# Design review: a minibinder against a fungal cyclophilin-type domain

The binder covers a patch of exposed strands, a short helical stretch and the surrounding loops, where aromatic side chains lie among polar and charged ones. This surface belongs to the cyclophilin-type domain of peptidyl-prolyl cis-trans isomerase-like 4 from Neurospora crassa.

Target sequence: MSVLLETSAGDIVIDLLVDYAPKMCENFLKLCKVKYYNFSPIHSIQKSFSFQTGDPLGPLSSESDGGQSIWGLLSGDPSEKTFPALFHPKLKHLERGTVSMATVPHPSDPDTRLAGSQFIVTLGDNTDYLDGKAAIFGKVVEGFDVLEKINDAIVDERGHPLVDIRIKHTVI

Starting minibinder, 68 residues: MEERVINIVAPADFTREELVKHIKKYAKANGIELTEEEIERLLDDPDAVSFYIEPGFGRVHIRLIIRR

Co-folded model of the target and the binder:
Amino acid sequence: MSVLLETSAGDIVIDLLVDYAPKMCENFLKLCKVKYYNFSPIHSIQKSFSFQTGDPLGPLSSESDGGQSIWGLLSGDPSEKTFPALFHPKLKHLERGTVSMATVPHPSDPDTRLAGSQFIVTLGDNTDYLDGKAAIFGKVVEGFDVLEKINDAIVDERGHPLVDIRIKHTVI
Amino acid sequence: MEERVINIVAPADFTREELVKHIKKYAKANGIELTEEEIERLLDDPDAVSFYIEPGFGRVHIRLIIRR
């Protein structure tokens, strides 16, 4: 199962690891299907490390809620805006193009981390800092030239690209 | 006298040890070799470091000013 990210920097194809991360893949696919990611900024680029996206309004908008899961979006229930992420023990951030959900710790359960809609794509090999903090669900299989363009973007002090880069559309 | 600024993003719930190791790798990727002891001193110097914790999905932004 693959998703095409059409970005303003070019096209990226992500292969989804459905057998390893079924719930995160379901979330991602359904958010793509309802066009939730359309026009989301690539809001943070860390050269040679990773980029983060998947907040439709972007963190600079006062209206942003940080993005939410498909279940929160469809139900309207604030408690469903996030869901427990699965950190499969066989998946590590070893090579560029690893795709993982951004997570936060559960407020009362230290063994649980919560995902919404935001995701991270690695841009280099020194990304083991994400292991246990971002939950892998996919890998880039096409568009490594686009990853290099994103990696080379000029950014401000918070990693925001000075020339806007966005997910235009997602195609299943 | 030379002043270098590096801007780092890390998970907000990193321990100090995890953060020091990440800063070391990030600085090296930007052409700046720092020992863990040098990084510890920078993190303790309020004139050399500032932090911003991003609301929502769990990141801290760190600006380090390195003077040589």
């Amino acid at each position: 199962m693959s998703v095409l990210l059409e970005t303003s920097a070019g096209d990226i194809v992500i292969d989804l690891l459905v057998d390893y991360a079924p719930k995160m893949c379901e979330n991602f696919l359904k958010l793509c299907k309802v066009k939730y990611y359309n026009f989301s900024p690539i809001h943070s680029i860390q050269k040679s490390f990773s980029f983060q996206t998947g907040d439709p309004l972007g963190p600079l908008s006062s209206e942003s809620d940080g993005g939410q899961s498909i279940w929160g979006l469809l139900s309207g229930d604030p408690s469903e805006k996030t869901f427990p992420a699965l950190f499969h023990p066989k998946l590590k951030h070893l090579e560029r193009g690893t795709v993982s959900m951004a997570t936060v710790p559960h407020p009362s359960d230290p063994d649980t981390r919560l995902a919404g809609s935001q995701f991270i794509v690695t841009l280099g090999d020194n990304t083991d800092y994400l292991d246990g903090k971002a939950a892998i669900f996919g890998k880039v299989v096409e568009g490594f030239d686009v990853l290099e363009k994103i990696n080379d973007a000029i950014v401000d002090e918070r990693g925001h690209p000075l020339v806007d880069i966005r997910i235009k559309h997602t195609v299943i | 006298m030379e002043e270098r600024v590096i801007n780092i993003v890390a998970p907000a719930d990193f321990t100090r040890e995890e953060l020091v190791k990440h800063i070391k790798k990030y600085a090296k990727a930007n052409g700046i070799e720092l020992t863990e002891e040098e990084i510890e001193r920078l993190l303790d110097d309020p004139d050399a470091v500032s932090f911003y914790i991003e609301p929502g999905f769990g990141r801290v932004h760190i600006r380090l000013i390195i003077r040589r």

Every structure and effect reported here is computed rather than measured. Each candidate modifies the running best, initially the starting design. Target residues are marked as such, and all others are the binder's.

## 1. N7H

If N7H is made, the binder is predicted to bind worse. Both side chains rest against target E157 from strand 1. Elsewhere, V9 stops packing against target Q46, and R59 moves its hydrogen bond from target S44 to target S50. The larger ring may shift the strand.

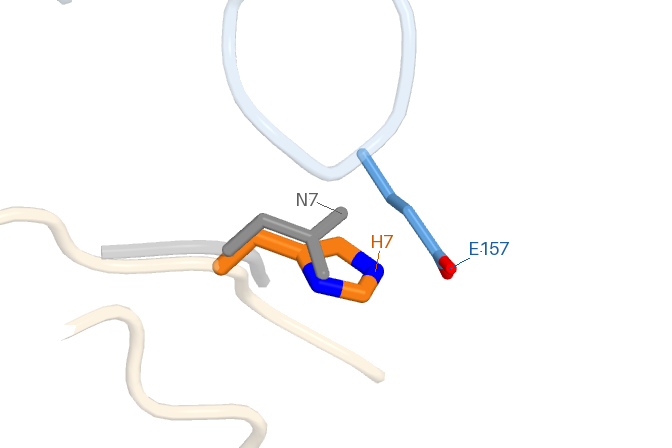
N7H beside target E157, with the old side chain gray, the new one orange and the target blue. The close-ups each come from a single predicted structure, whose polar contacts are dashed; the description keeps to bonds found in a majority of the models.

## 2. N7H+Y26Q+F57P+R59K

From what the model says, N7H+Y26Q+F57P+R59K likely diminishes binding greatly. Loop residue F57 fills a site lined by target A102, T103, V104 and Q118, which proline only grazes. Q26 trades aromatic packing on target F49 for hydrogen bonds, and K59 lacks arginine's hydrogen bond to target S44. Lost packing is a plausible cause, but no substitution can be singled out.

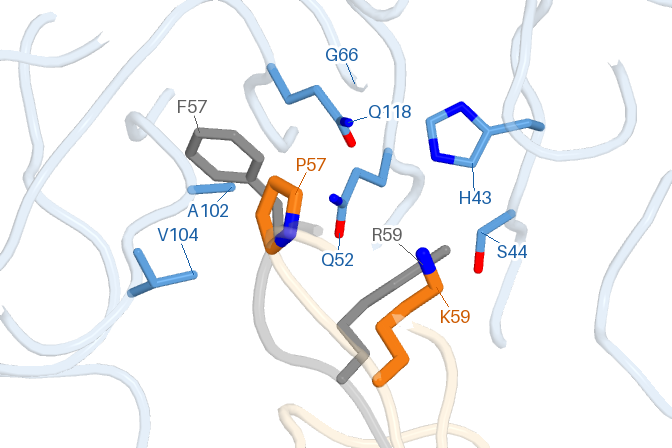
F57P+R59K among target S44, Q52, A102, V104 and Q118.

## 3. P11D+K28A+Y52F+H61D

With P11D+K28A+Y52F+H61D, the modelled binder appears to bind far less tightly. On strand 1, D11 gains a salt bridge to target R113 but gives up target Y129, while D13 loses its bridge to target K133. On strand 3, D61 largely leaves target R158. F52 keeps its packing, and position 28 makes no lasting contact. Replacing packing side chains with short acids may be the cost.

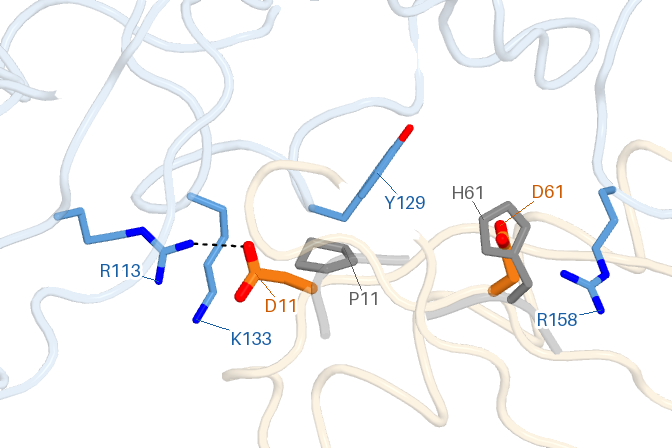
P11D+H61D with target R113, Y129, K133 and R158.

## 4. F14Y+K25S

If F14Y+K25S is made, binding is expected to weaken. Loop residue Y14 keeps phenylalanine's packing and adds a hydrogen bond to the backbone of target Y129. On helix 1, S25 loses the salt bridge to target D128. Accommodating the tyrosine hydroxyl or shortening residue 25 could each be responsible.

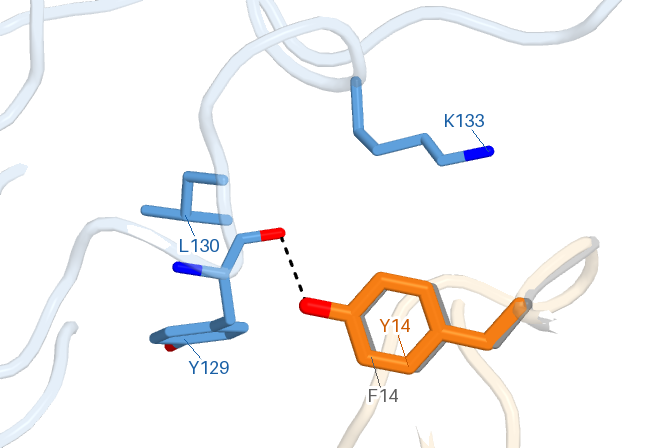
F14Y beside target Y129, L130 and K133.

## 5. Y52N

According to the model, Y52N likely has no effect on binding. The strand 2 tyrosine lies against target R158, which asparagine scarcely reaches. Either that packing matters little, or new contacts, including K25 with target N126, make up for it.

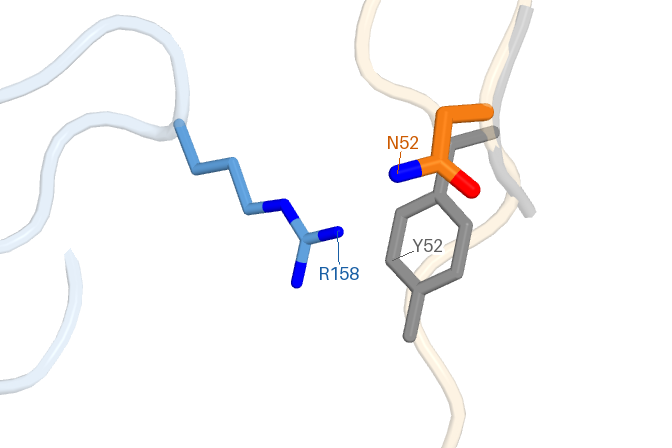
Y52N near target R158.

## 6. K25D

With K25D, the binder appears to bind just as tightly in the prediction. A salt bridge to target D128 becomes a meeting of like charges, but K21, one helical turn away, takes over the bridge and probably compensates. The starting design remains the running best.

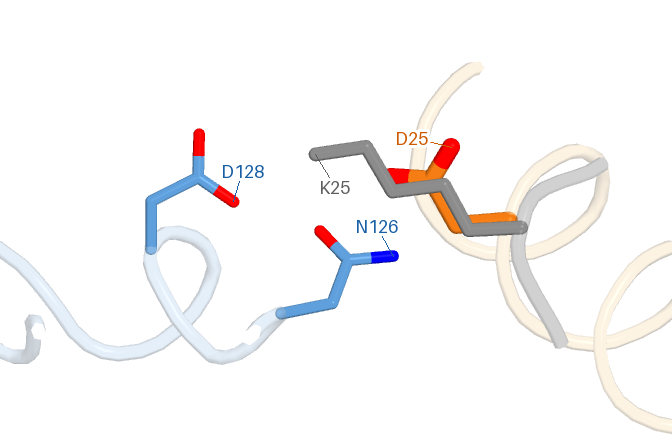
K25D near target N126 and D128.

## 7. P11F+F51I

If P11F+F51I is made, the binder is predicted to bind slightly better. F11 retains proline's contacts with target Y129 and K133 and also reaches the hydrophobic target L130. Position 51, on strand 2, has no consistent target contact, so F11 is the likelier contributor, though neither is tested alone. Both carry forward.

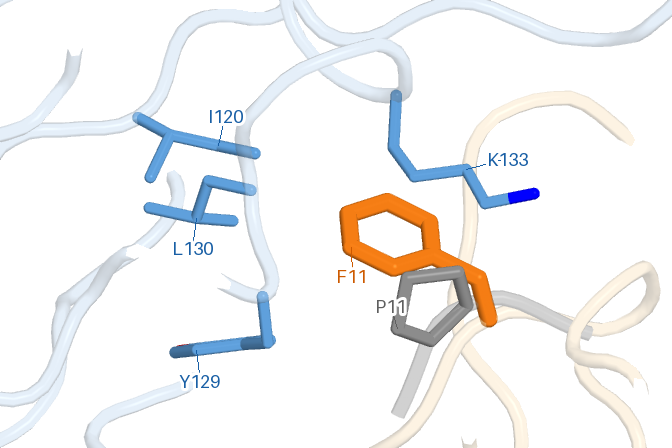
P11F among target I120, Y129, L130 and K133.

## 8. Y52K

The model suggests that Y52K leaves binding unchanged. Lysine abandons the contact with the similarly charged target R158, while V9 and K25 gain contacts. As in candidate 5, the tyrosine looks dispensable, although the running best keeps it.

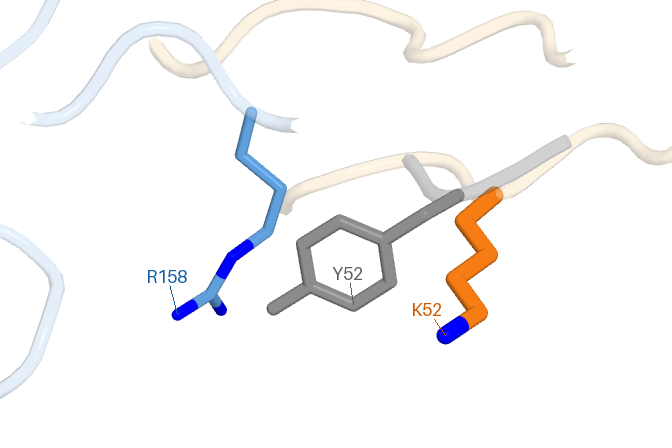
Y52K with target R158.

## 9. V9L+Y26R+Y52K+F57P

With V9L+Y26R+Y52K+F57P, predicted binding appears just as tight. Of phenylalanine's many partners, P57 keeps only target V104, and K52 merely brushes target R158. L9 stays against target Q46, to which R26 adds a hydrogen bond while still covering target F49. Gains may offset losses, and F57P evidently need not bring the large drop of candidate 2. The set is not adopted.

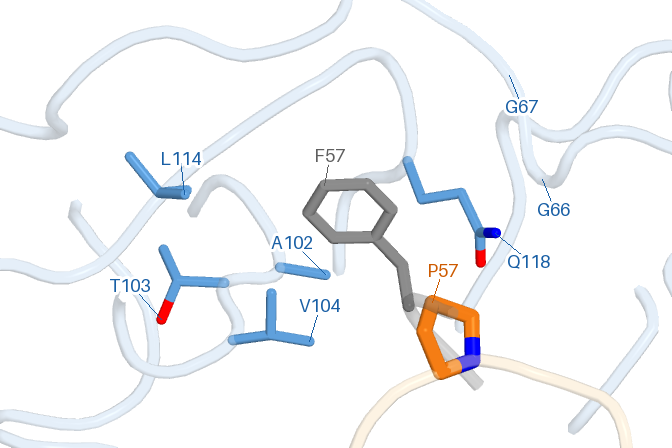
F57P near target A102, T103, V104 and Q118.

## 10. V9L

If V9L is made alone, the binder is expected to bind slightly better. This strand 1 residue meets target Q46 either way. Leucine may fill the space more fully, but the contacts show no difference. V9L joins the running best.

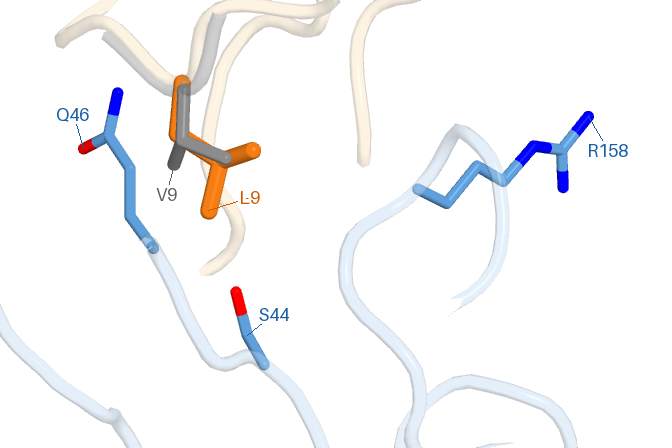
V9L with target S44, Q46 and R158.

## 11. N7H+K25N+Y26M+G56T

From what the model says, N7H+K25N+Y26M+G56T likely enhances binding. N25 exchanges the salt bridge to target D128 for hydrogen bonds to target Y129 and the backbone of target N126, a role suited to a short amide. M26 preserves packing against target Q46 and F49, loop residue T56 skims target P59, and H7 stays on target E157.

All four carry forward, without individual credit. N7H is unfavorable alone in candidate 1, so it may act differently here or simply be outweighed.

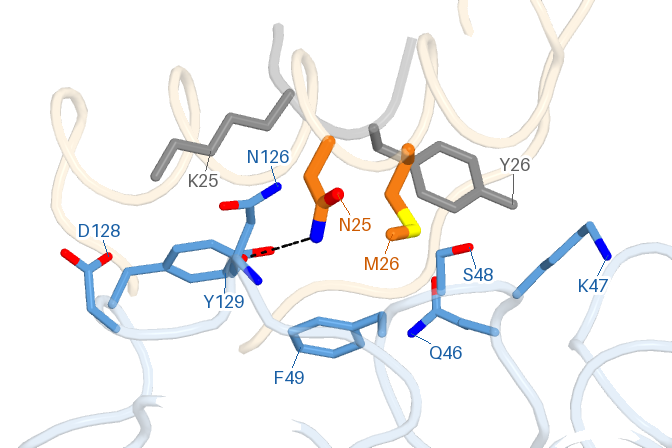
K25N+Y26M among target Q46, F49, N126, D128 and Y129.

## 12. H22I

With H22I, the modelled binder appears to bind much less tightly. From helix 1, H22 nestles against target F49 and Y129 and hydrogen-bonds to the latter. Isoleucine offers neither a flat ring nor a polar group, which may explain the loss. The model cannot place this candidate reliably, so its contacts are unknown. H22 stays.

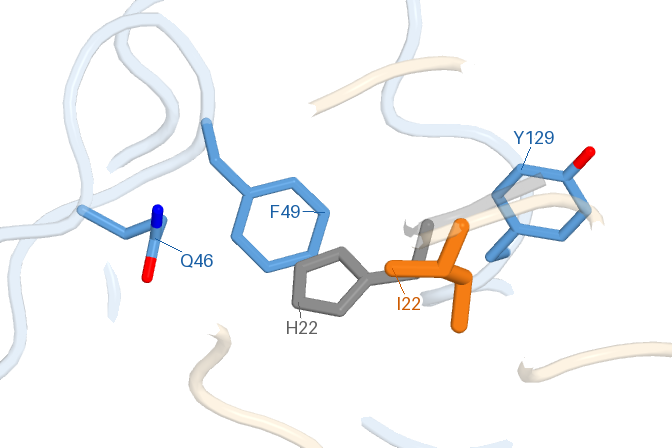
H22I with target Q46, F49 and Y129.

## 13. F57M

If F57M is made, predicted binding improves slightly. Methionine touches the same target residues as phenylalanine: A102, T103, V104 and Q118. The contacts do not explain the gain, though a flexible hydrophobic chain may fit more easily. F57M is kept.

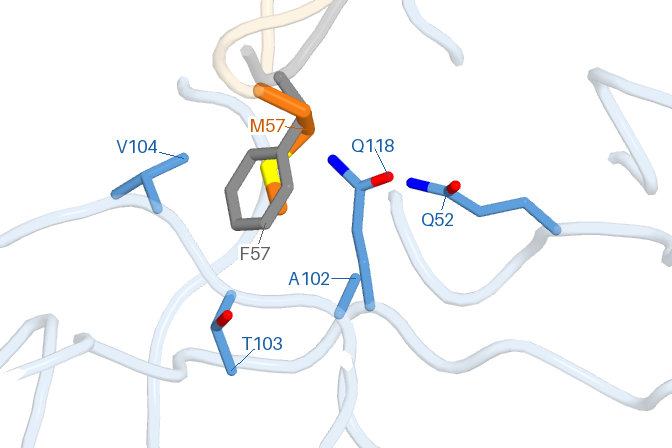
F57M among target Q52, A102, T103, V104 and Q118.

## 14. E54D

By the model's account, E54D likely makes no difference to binding. The shorter acid maintains the loop's salt bridge to target R158, suggesting that charge matters more than reach. L9 and M57 lose some packing without evident cost. E54 stays.

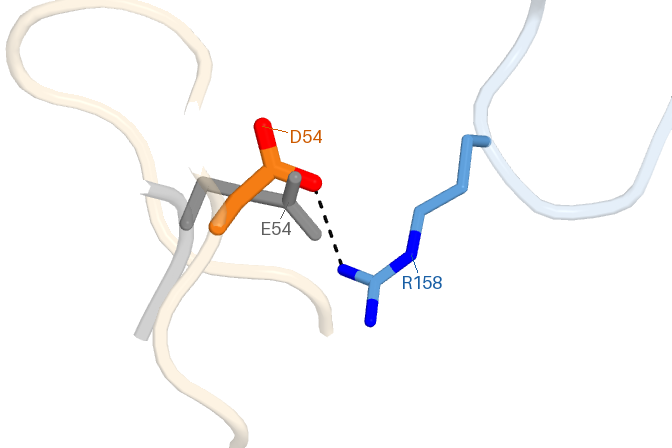
E54D beside target R158.

## 15. H7R

With H7R, the binder appears to bind less tightly in the prediction. Arginine lies against target E157 but forms no salt bridge despite the opposite charge. Meanwhile, E54 loses its bridge to target R158, and M57 leaves target A102 and T103. The long, charged side chain may disturb how the binder sits, and H7 stays.

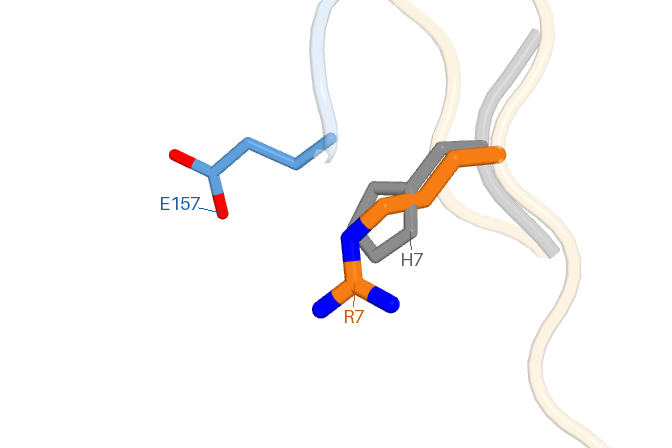
H7R beside target E157.

## The best design

Candidate 13 is the best overall, and is predicted to bind far better than the start. It carries N7H+V9L+P11F+K25N+Y26M+F51I+G56T+F57M.

Final sequence: MEERVIHILAFADFTREELVKHIKNMAKANGIELTEEEIERLLDDPDAVSIYIEPTMGRVHIRLIIRR

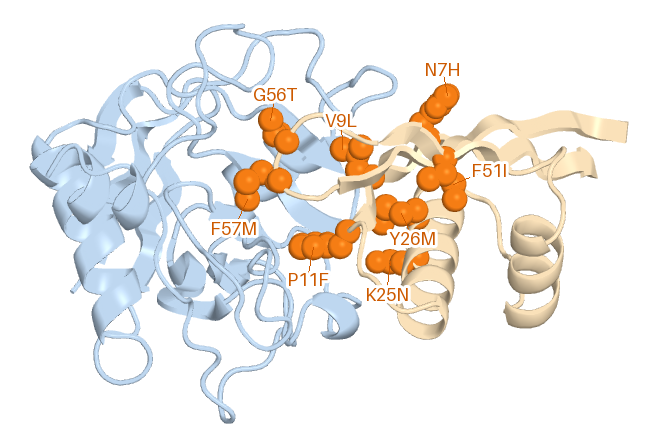
The final complex, with the target pale blue, the binder pale orange and substituted side chains as orange spheres.

## What this target wants

The predictions favor a helix that combines packing with hydrogen bonds around target F49 and Y129. Histidine at 22 has the clearest support, while asparagine at 25 and methionine at 26 are supported only as part of a group. On strand 1, they favor leucine at 9 against target Q46 and probably phenylalanine at 11 against target L130, with F14 packing nearby. Position 57 suits a sizeable hydrophobic side chain, with methionine slightly ahead of phenylalanine.

Around this core, the favored design pairs acids at 13 and 54 with target R113 and R158, and H61 also engages target R158. Position 52 tolerates change. The predictions argue against isoleucine at 22, arginine at 7 and, less certainly, aspartate at 11 or 61. They also caution against counting on charge pairing alone, since a new salt bridge or a nearby opposite charge does not reliably improve computed binding.